The target is the probable Fe(2+)-trafficking protein of Francisella tularensis subsp. tularensis. Its site is a helical face flanked by two loops, one rich in proline and the other carrying exposed aliphatic side chains.

Target sequence: MTKVFCKKYHQELDAIPFQPLPGELGKKIHNEISNKAWQAWLAHQTILINEYRLNLIEPKAKEFLKEEMHKFLFEGKEEKPEQFSEI

Starting minibinder, 83 residues: SREERRLIREVERLLREIREIRRMARGSREQRQTVAHLRMLRRVALEELRQGGPPISEQRDLVEFLAERQRNIREWIERELAR

Folding the sequences together gives this model.
């Protein structure tokens, strides 16, 4: 079982078993995100799809999910707290 | 086009085969969730092919990626079953 240093959980955890998405983004996720974090994203993505009734062939829906994925996987703890920044 | 019809048939094949793969994953929630996600991507790809969406080269690359991932998930499930 391969390990990666997971950027979301900041510890060494089991890697995703294979590159989960095509292209450079998929390679980045495979190298930097644990399977635990990826599984959490998949569950969250299902909630977003259902709550916003997304039609996944539409470019705007794909763009929304790509942005939410990036925020979920990479911008959690490292992102300045919105409430503290008073935006 | 002929290439579009070939890609459609390939995705349809992937969708038929993924049902068996899902049954193989019954003992692992993570594997079942991963298979469900991959099935969703295949359904989206099929719909885009039928509607004539992205350029054919992009659709071909996506279909090839999806086929490779299906082989990868079968291998992952088989590896876990052999433990």
């Amino acid at each position: 079982m391969t390990k990666v240093f997971c950027k979301k959980y900041h510890q060494e955890l089991d890697a995703i078993p294979f590159q989960p998405l095509p292209g450079e983004l998929g390679k980045k996720i495979h190298n930097e995100i644990s399977n635990k974090a990826w599984q959490a994203w998949l569950a969250h993505q299902t909630i977003l799809i259902n709550e916003y009734r997304l039609n996944l062939i539409e470019p705007k829906a794909k763009e929304f999910l790509k942005e939410e994925m990036h925020k979920f996987l990479f911008e959690g703890k490292e992102e300045k707290p919105e409430q503290f920044s008073e935006i | 086009s002929r290439e579009e019809r070939r890609l459609i048939r390939e995705v349809e094949r992937l969708l038929r085969e993924i049902r068996e793969i899902r049954r193989m994953a019954r003992g692992s929630r993570e594997q079942r969730q991963t298979v469900a996600h991959l099935r969703m991507l295949r359904r989206v790809a099929l719909e885009e092919l039928r509607q004539g969406g992205p350029p054919i080269s992009e659709q071909r690359d996506l279909v090839e990626f999806l086929a490779e991932r299906q082989r990868n998930i079968r291998e992952w499930i088989e590896r876990e079953l052999a433990r």

Binder helix 2 ran from target N35 and Q39, past L42 and Q45, to L56 and I57, while binder helix 3 covered the target loop from P17 to P22. All structures and binding effects here were inferred by computation, not observed.

## Trial 1: Polar contacts

T34V+H37Q+N72R ranked far lower than the start. Binder T34 and H37 had hydrogen-bonded to target Q39 and Q45, respectively, and T34 and N72 had rested on target F18. Valine lacks threonine's hydroxyl, but the variant could not be placed reliably, so the cause stayed open.

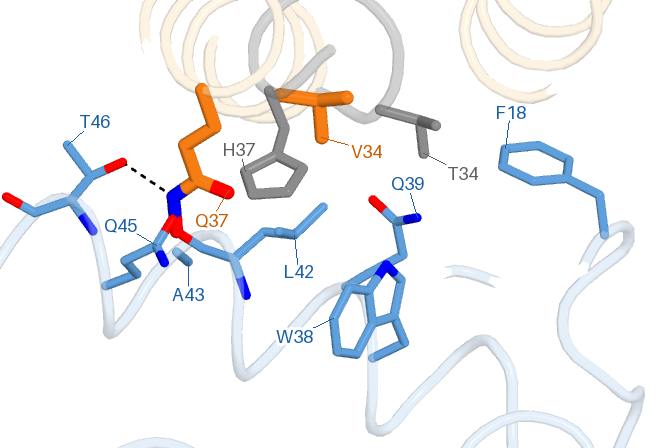
H37Q and T34V, with old side chains gray, new ones orange, and target residues including F18, Q39 and Q45 blue. In every panel, a dashed line is a polar contact in that particular model; the description keeps to bonds found in a majority of the models.

## Trial 2: Peripheral charges

R42E+Q51R+S57D ranked higher and became the running best. Binder Q51 had grazed target I57, and none of the new side chains held a contact. The binder shifted, bringing its M40, E48 and L49 against target T46, N55 and I57, while its Q33 left target Q39 and L42. Any benefit was probably indirect.

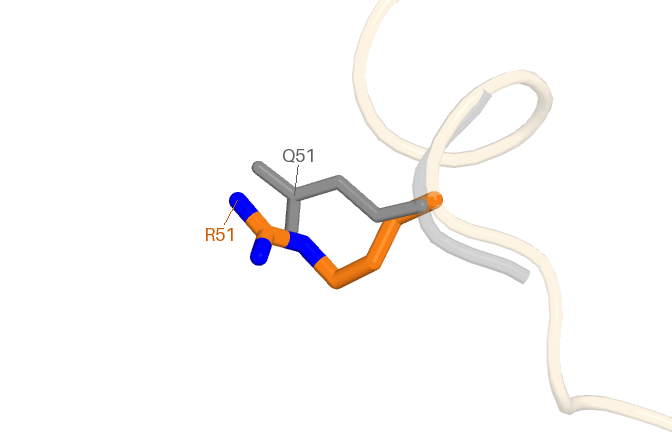
Q51R, with the old binder laid onto the new pose.

## Trial 3: Across the site

E30V+L41Q+Q59A ranked level with the running best and was not kept. Binder V30 traded glutamate's hydrogen bond to target N35 for packing against Q39. Binder Q41 remained marginal, and the short A59 lost target I57. Renewed hydrogen bonds from binder Q33 to target Q39 may have compensated.

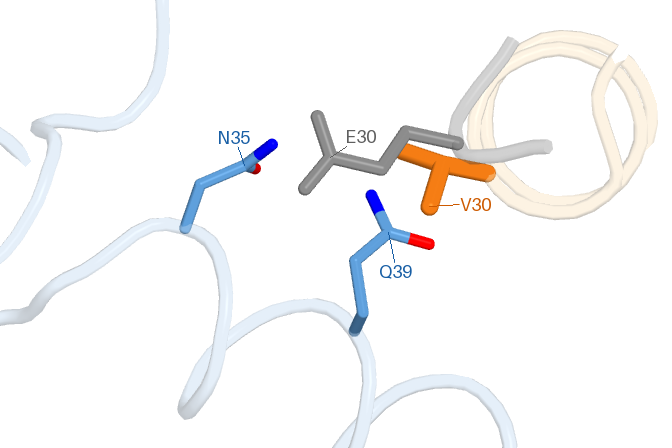
E30V beside target N35 and Q39.

## Trial 4: Basic side chains

L41R+E64R+R69K was computed to be neutral, so the running best stood. Like arginine, binder K69 donated a hydrogen bond to the backbone of target P20, and it also lay against F18. Binder R41 only skimmed that loop, and position 64 still had no lasting contact.

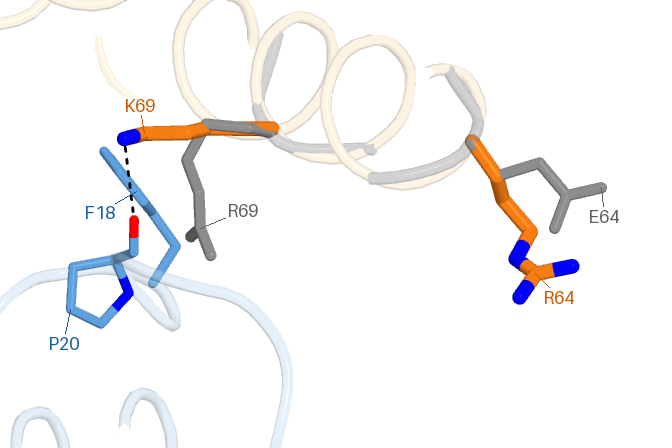
R69K and E64R with target F18 and P20, the old binder overlaid on the new pose.

## Trial 5: Both flanks

E48L+L49Q+W76Y was far inferior by the score. Binder E48 had lain along target N55, L56 and I57, hydrogen-bonding to the L56 backbone. Binder L49 had met target I57, and binder W76 had covered target P17 and F18. Both flanks may have suffered, but no dependable pose emerged to show how.

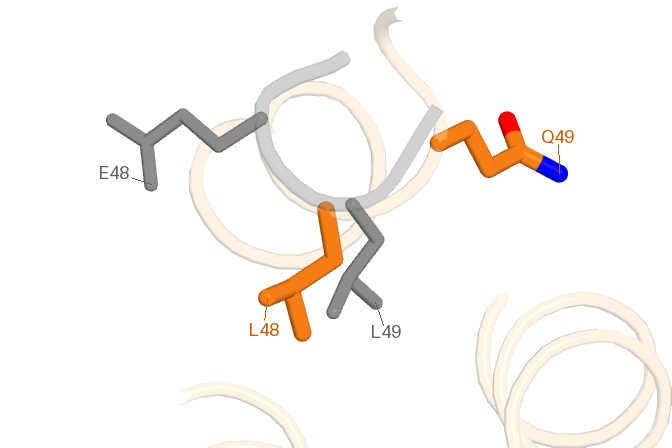
E48L and L49Q, with the old binder superposed on the new pose.

## Trial 6: Larger rings

V44Y+L62F+R79I ranked about the same and was set aside. Binder Y44 retained target I49 and L56 and added a hydrogen bond to N50, while binder F62 retained target L56 and I57. Both rings apparently fitted. Binder I79 lost arginine's bond to the target P17 backbone, perhaps cancelling any gain.

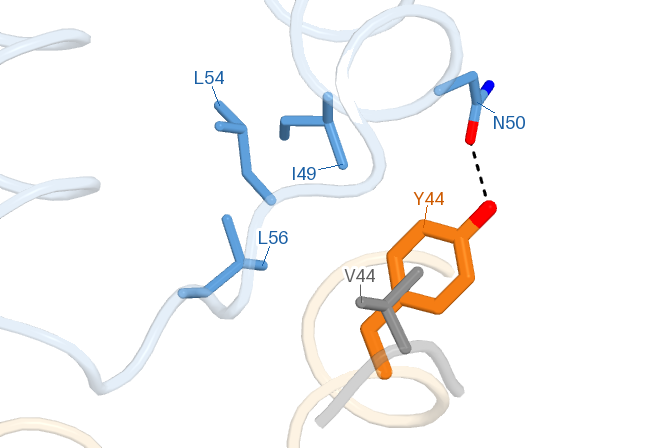
V44Y among target I49, N50, L54 and L56.

## Trial 7: Around target I57

E48V+L49M+Q59E was computed to be unfavorable. Binder V48 kept only target I57, having no polar side-chain group to bond with the L56 backbone. Binder M49 and E59 both lost target I57 as the pose moved, suggesting a loosening of this whole end.

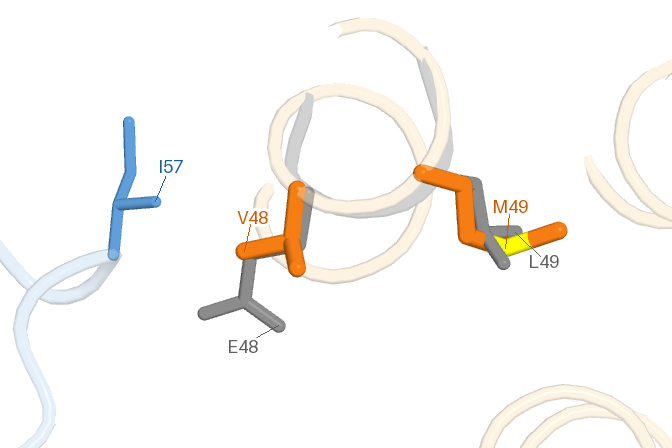
E48V and L49M near target I57, the old binder laid onto the new pose.

## Trial 8: Shorter side chains

H37A+E48S+R83I ranked lower. Binder A37 still touched target L42 but could not hydrogen-bond to Q45. Binder S48 preserved the bond to the target L56 backbone and added one to N55, while binder I83 had no stable partner. The cost may have lain at position 37 or in helix 3, where binder R69 and N72 lost target P20 and F18.

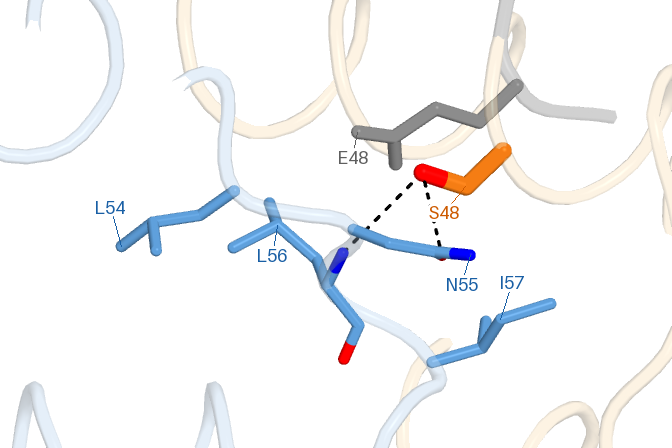
E48S beside target N55, L56 and I57.

## Trial 9: Aromatics on helix 2

By the score, Q33H+H37F+E48Y was inferior. Binder H33 settled against target Q39 and A43, but binder F37 gave up target L42 and the Q45 hydrogen bond. Binder Y48 held none of glutamate's contacts. In the shifted pose, these losses seemingly outweighed the gains near the start of the helix.

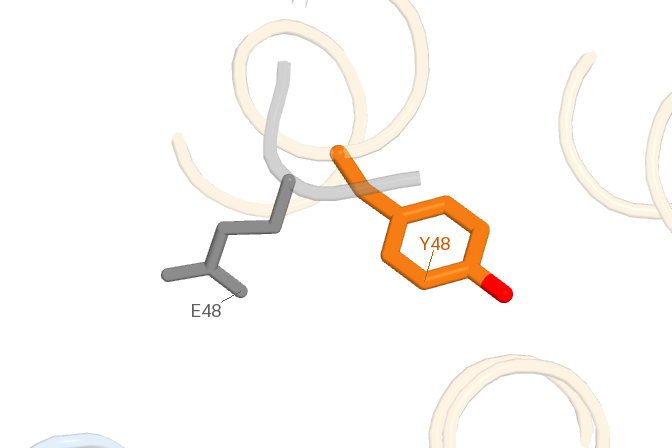
E48Y, with the old binder overlaid on the new pose.

## Trial 10: Around the binder's turn

E48V+P54F+E58F ranked far lower. Binder V48 again retained only target I57. Binder P54 and E58 had sat against target I57 and P59, whereas the phenylalanines merely brushed target I57 and K62. More hydrophobic surface thus gave less packing.

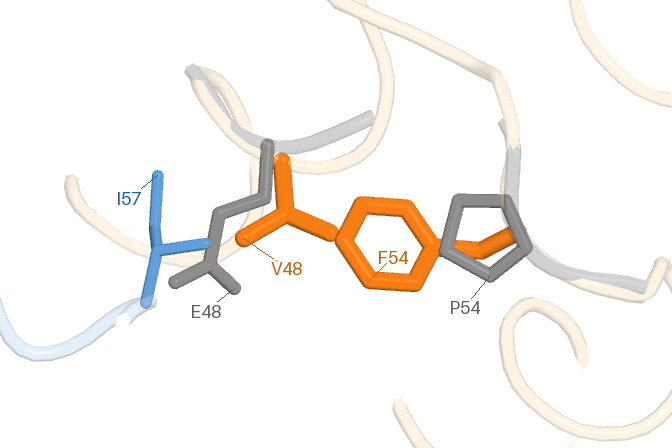
E48V and P54F near target I57, the old binder superposed on the new pose.

## Trial 11: Leucines and an amide

H37L+E48N+P54L was computed to be strongly unfavorable. Binder L37 lay against target W38 and L42 without the Q45 hydrogen bond. Binder N48 hardly reached target I57 and K62, and binder L54 lost target I57. Asparagine is shorter than glutamate and uncharged, which may have mattered, though no swap was isolated.

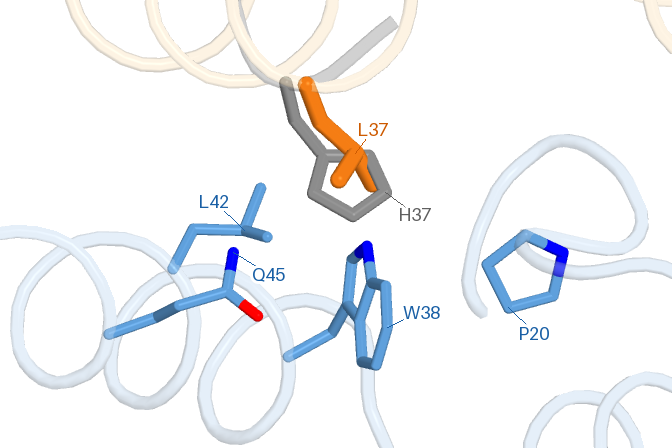
H37L with target W38, L42 and Q45, the old binder laid onto the new pose.

## Trial 12: Facing the proline loop

R51Q+R69L+N72H ranked lower. Binder L69 lost arginine's hydrogen bond to the target P20 backbone, and both it and binder H72 only grazed target F18. Binder position 51 had no lasting contact either way, but its reversion undid part of trial 2 and may have contributed.

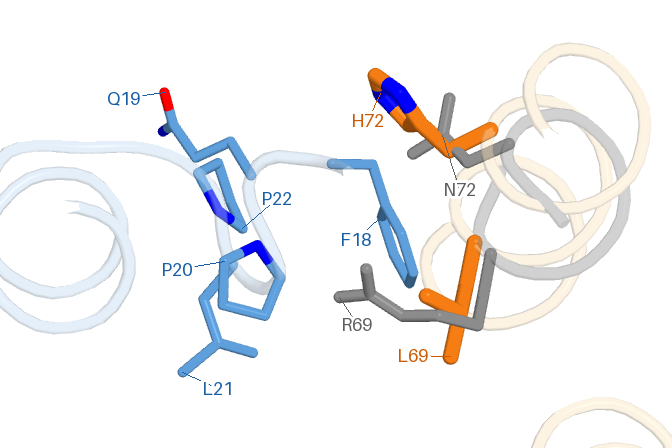
R69L and N72H beside the target loop from F18 to P22.

## Trial 13: Acids and a glycine

A36D+R43E+P54G was slightly superior by the score and became the running best. None of the new residues engaged the target, and glycine surrendered proline's contact with target I57. The pose shifted, returning binder Q33 to target Q39 and L42. That also happened in lower-ranked variants, so the contacts did not explain the gain.

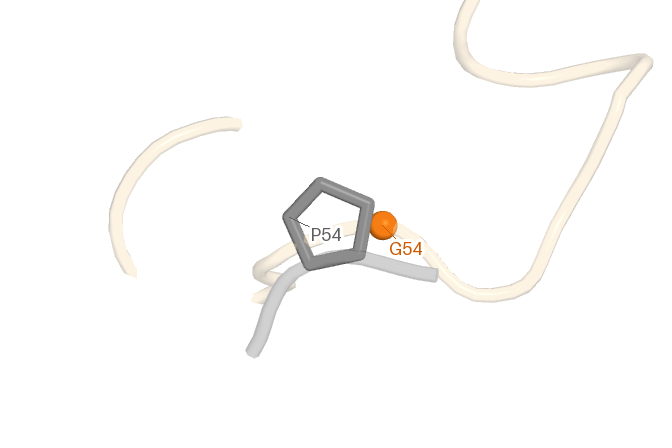
P54G, with the old binder overlaid on the new pose.

## Trial 14: Helices 1 and 3

V11I+R69L+N72K ranked slightly higher and was carried forward. Binder L69 and K72 both stayed on target F18, whose ring suits aliphatic carbons, although R69's hydrogen bond, by then to the target Q19 backbone, disappeared. Binder I11 lay outside the interface. No new contact accounted for the gain, and R69L had different companions and a different background from trial 12.

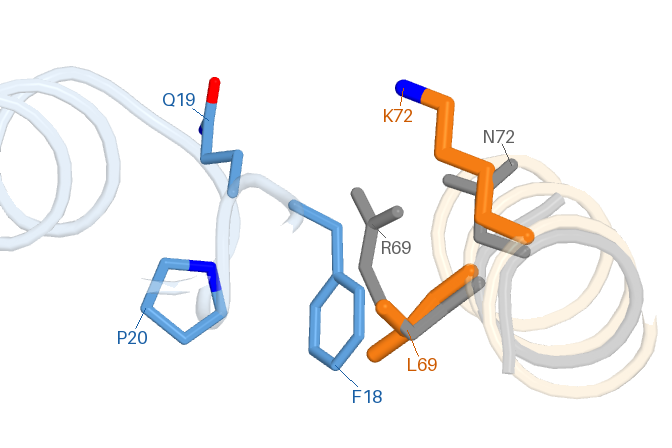
R69L and N72K with target F18, Q19 and P20.

## Trial 15: Along helix 2

Q31L+H37F+L41R was equivalent by the score and was not adopted. Binder F37 replaced the hydrogen bond to target Q45 with packing across W38, L42 and Q45. Binder R41 bonded to the target P20 backbone, while binder L31 stayed unengaged. Histidine's bond therefore seemed replaceable when other contacts compensated.

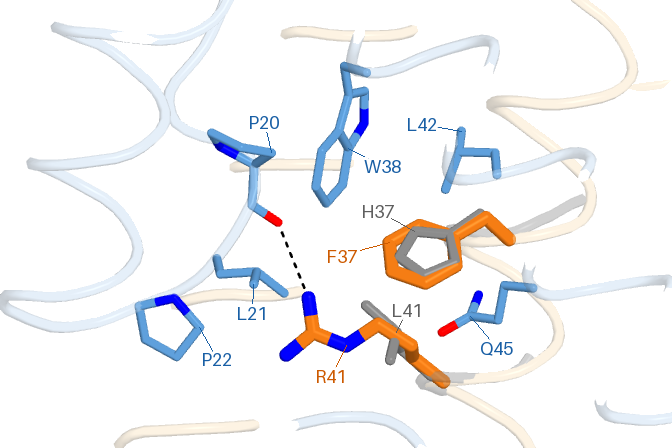
H37F and L41R among target P20, W38, L42 and Q45.

## Trial 16: Near target Q39

E30N+T34M+E47S was computed to be unfavorable. Binder N30 hydrogen-bonded to target N35 and Q39, and binder S47 retained target I57. The longer binder M34, however, left target F18 and Q39 for I16, and binder Q33 lost its bonds to target Q39. Small, polar threonine probably suited this junction better.

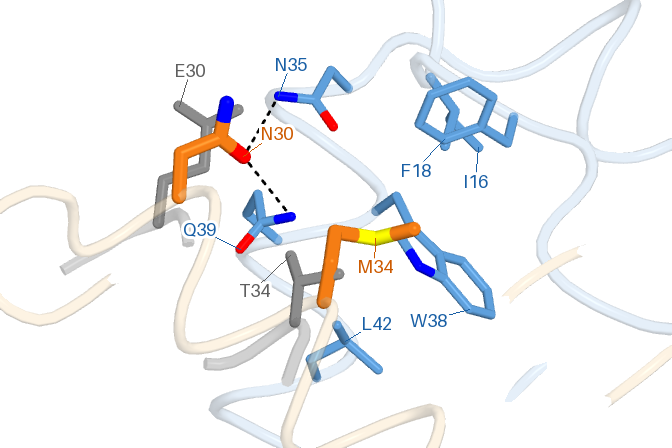
T34M and E30N with target I16, F18, N35 and Q39.

## Trial 17: Hydrophobic shapes

Q33L+M40V+F65W ranked lower. Binder L33 kept target L42 and A43 but lacked the amide that had bonded to Q39. The shorter binder V40 scarcely reached target L56. Binder W65 covered the same loop residues as phenylalanine, making the helix 2 losses the likelier cause.

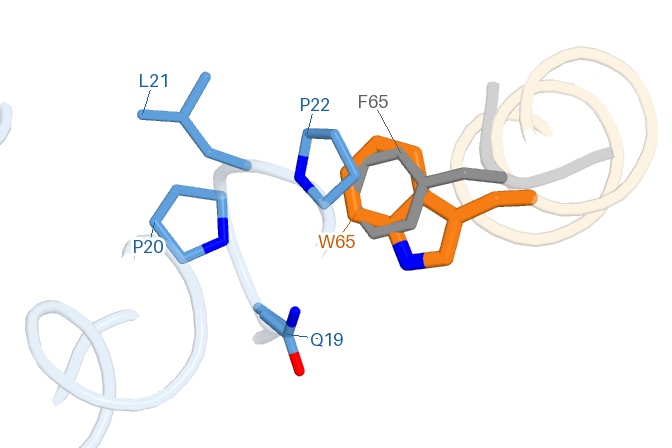
F65W against target Q19, P20, L21 and P22.

## Trial 18: Longer nonpolar side chains

T34L+L62M+L69M was inferior by the score. Binder L34 touched target P17, F18 and Q39 but lost the Q39 hydrogen bond. Binder M62 and M69 added packing against target P22 and P20. This apparently did not repay the losses, which included binder H37's bond to target Q45 and binder W76's contact with target F18.

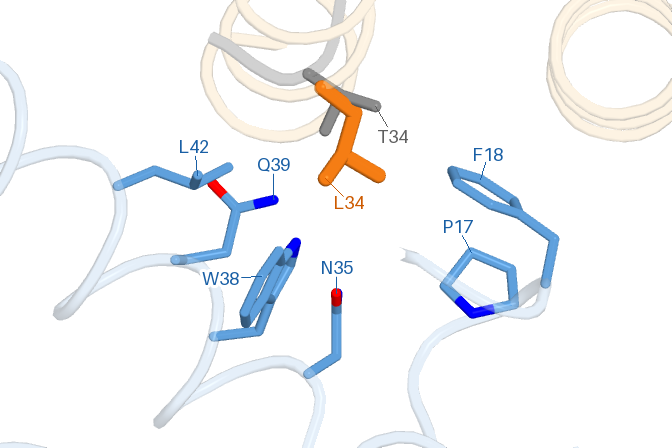
T34L among target P17, F18, W38 and Q39.

## What the predictions favored

The best design came from trial 14 and carried V11I+A36D+R42E+R43E+Q51R+P54G+S57D+R69L+N72K. It ranked far higher than the start, with a confidently predicted interface.

Final sequence: SREERRLIREIERLLREIREIRRMARGSREQRQTVDHLRMLEEVALEELRRGGGPIDEQRDLVEFLAELQRKIREWIERELAR

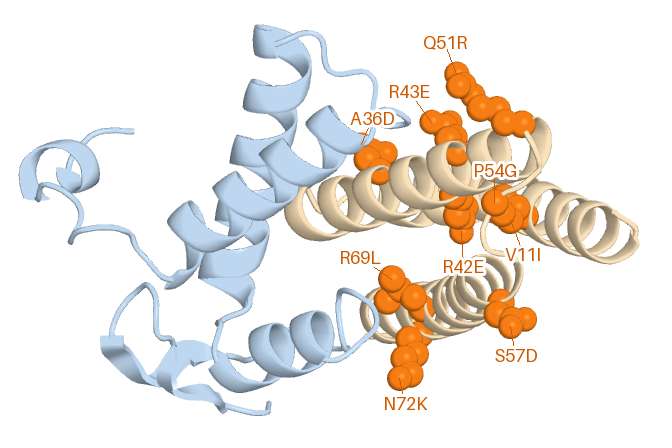
The final complex, with the target pale blue, the binder pale orange and side chains that differ from the start as orange spheres.

The gains came mostly with swaps outside the main contacts, including a more acidic surface, though none was tested alone. Along the target helix, the predictions favored hydrogen-bonding side chains: binder E30 at target N35, binder Q33 and T34 at target Q39, and binder H37 at target Q45, where phenylalanine was tolerated in one combination.

On the flanks, they favored nonpolar cover. Binder F65 spanned target Q19 to P22, binder L69, K72, I73 and W76 gathered around target F18, and binder M40 and V44 met target L56. Binder E47, E48 and R51 lay against target I57, with E48 also forming a salt bridge to target K62.

Every trial that replaced binder T34 or E48 ranked lower, always alongside other swaps. The predictions thus favored keeping both, and generally disfavored trading the interface's polar contacts for hydrophobic bulk.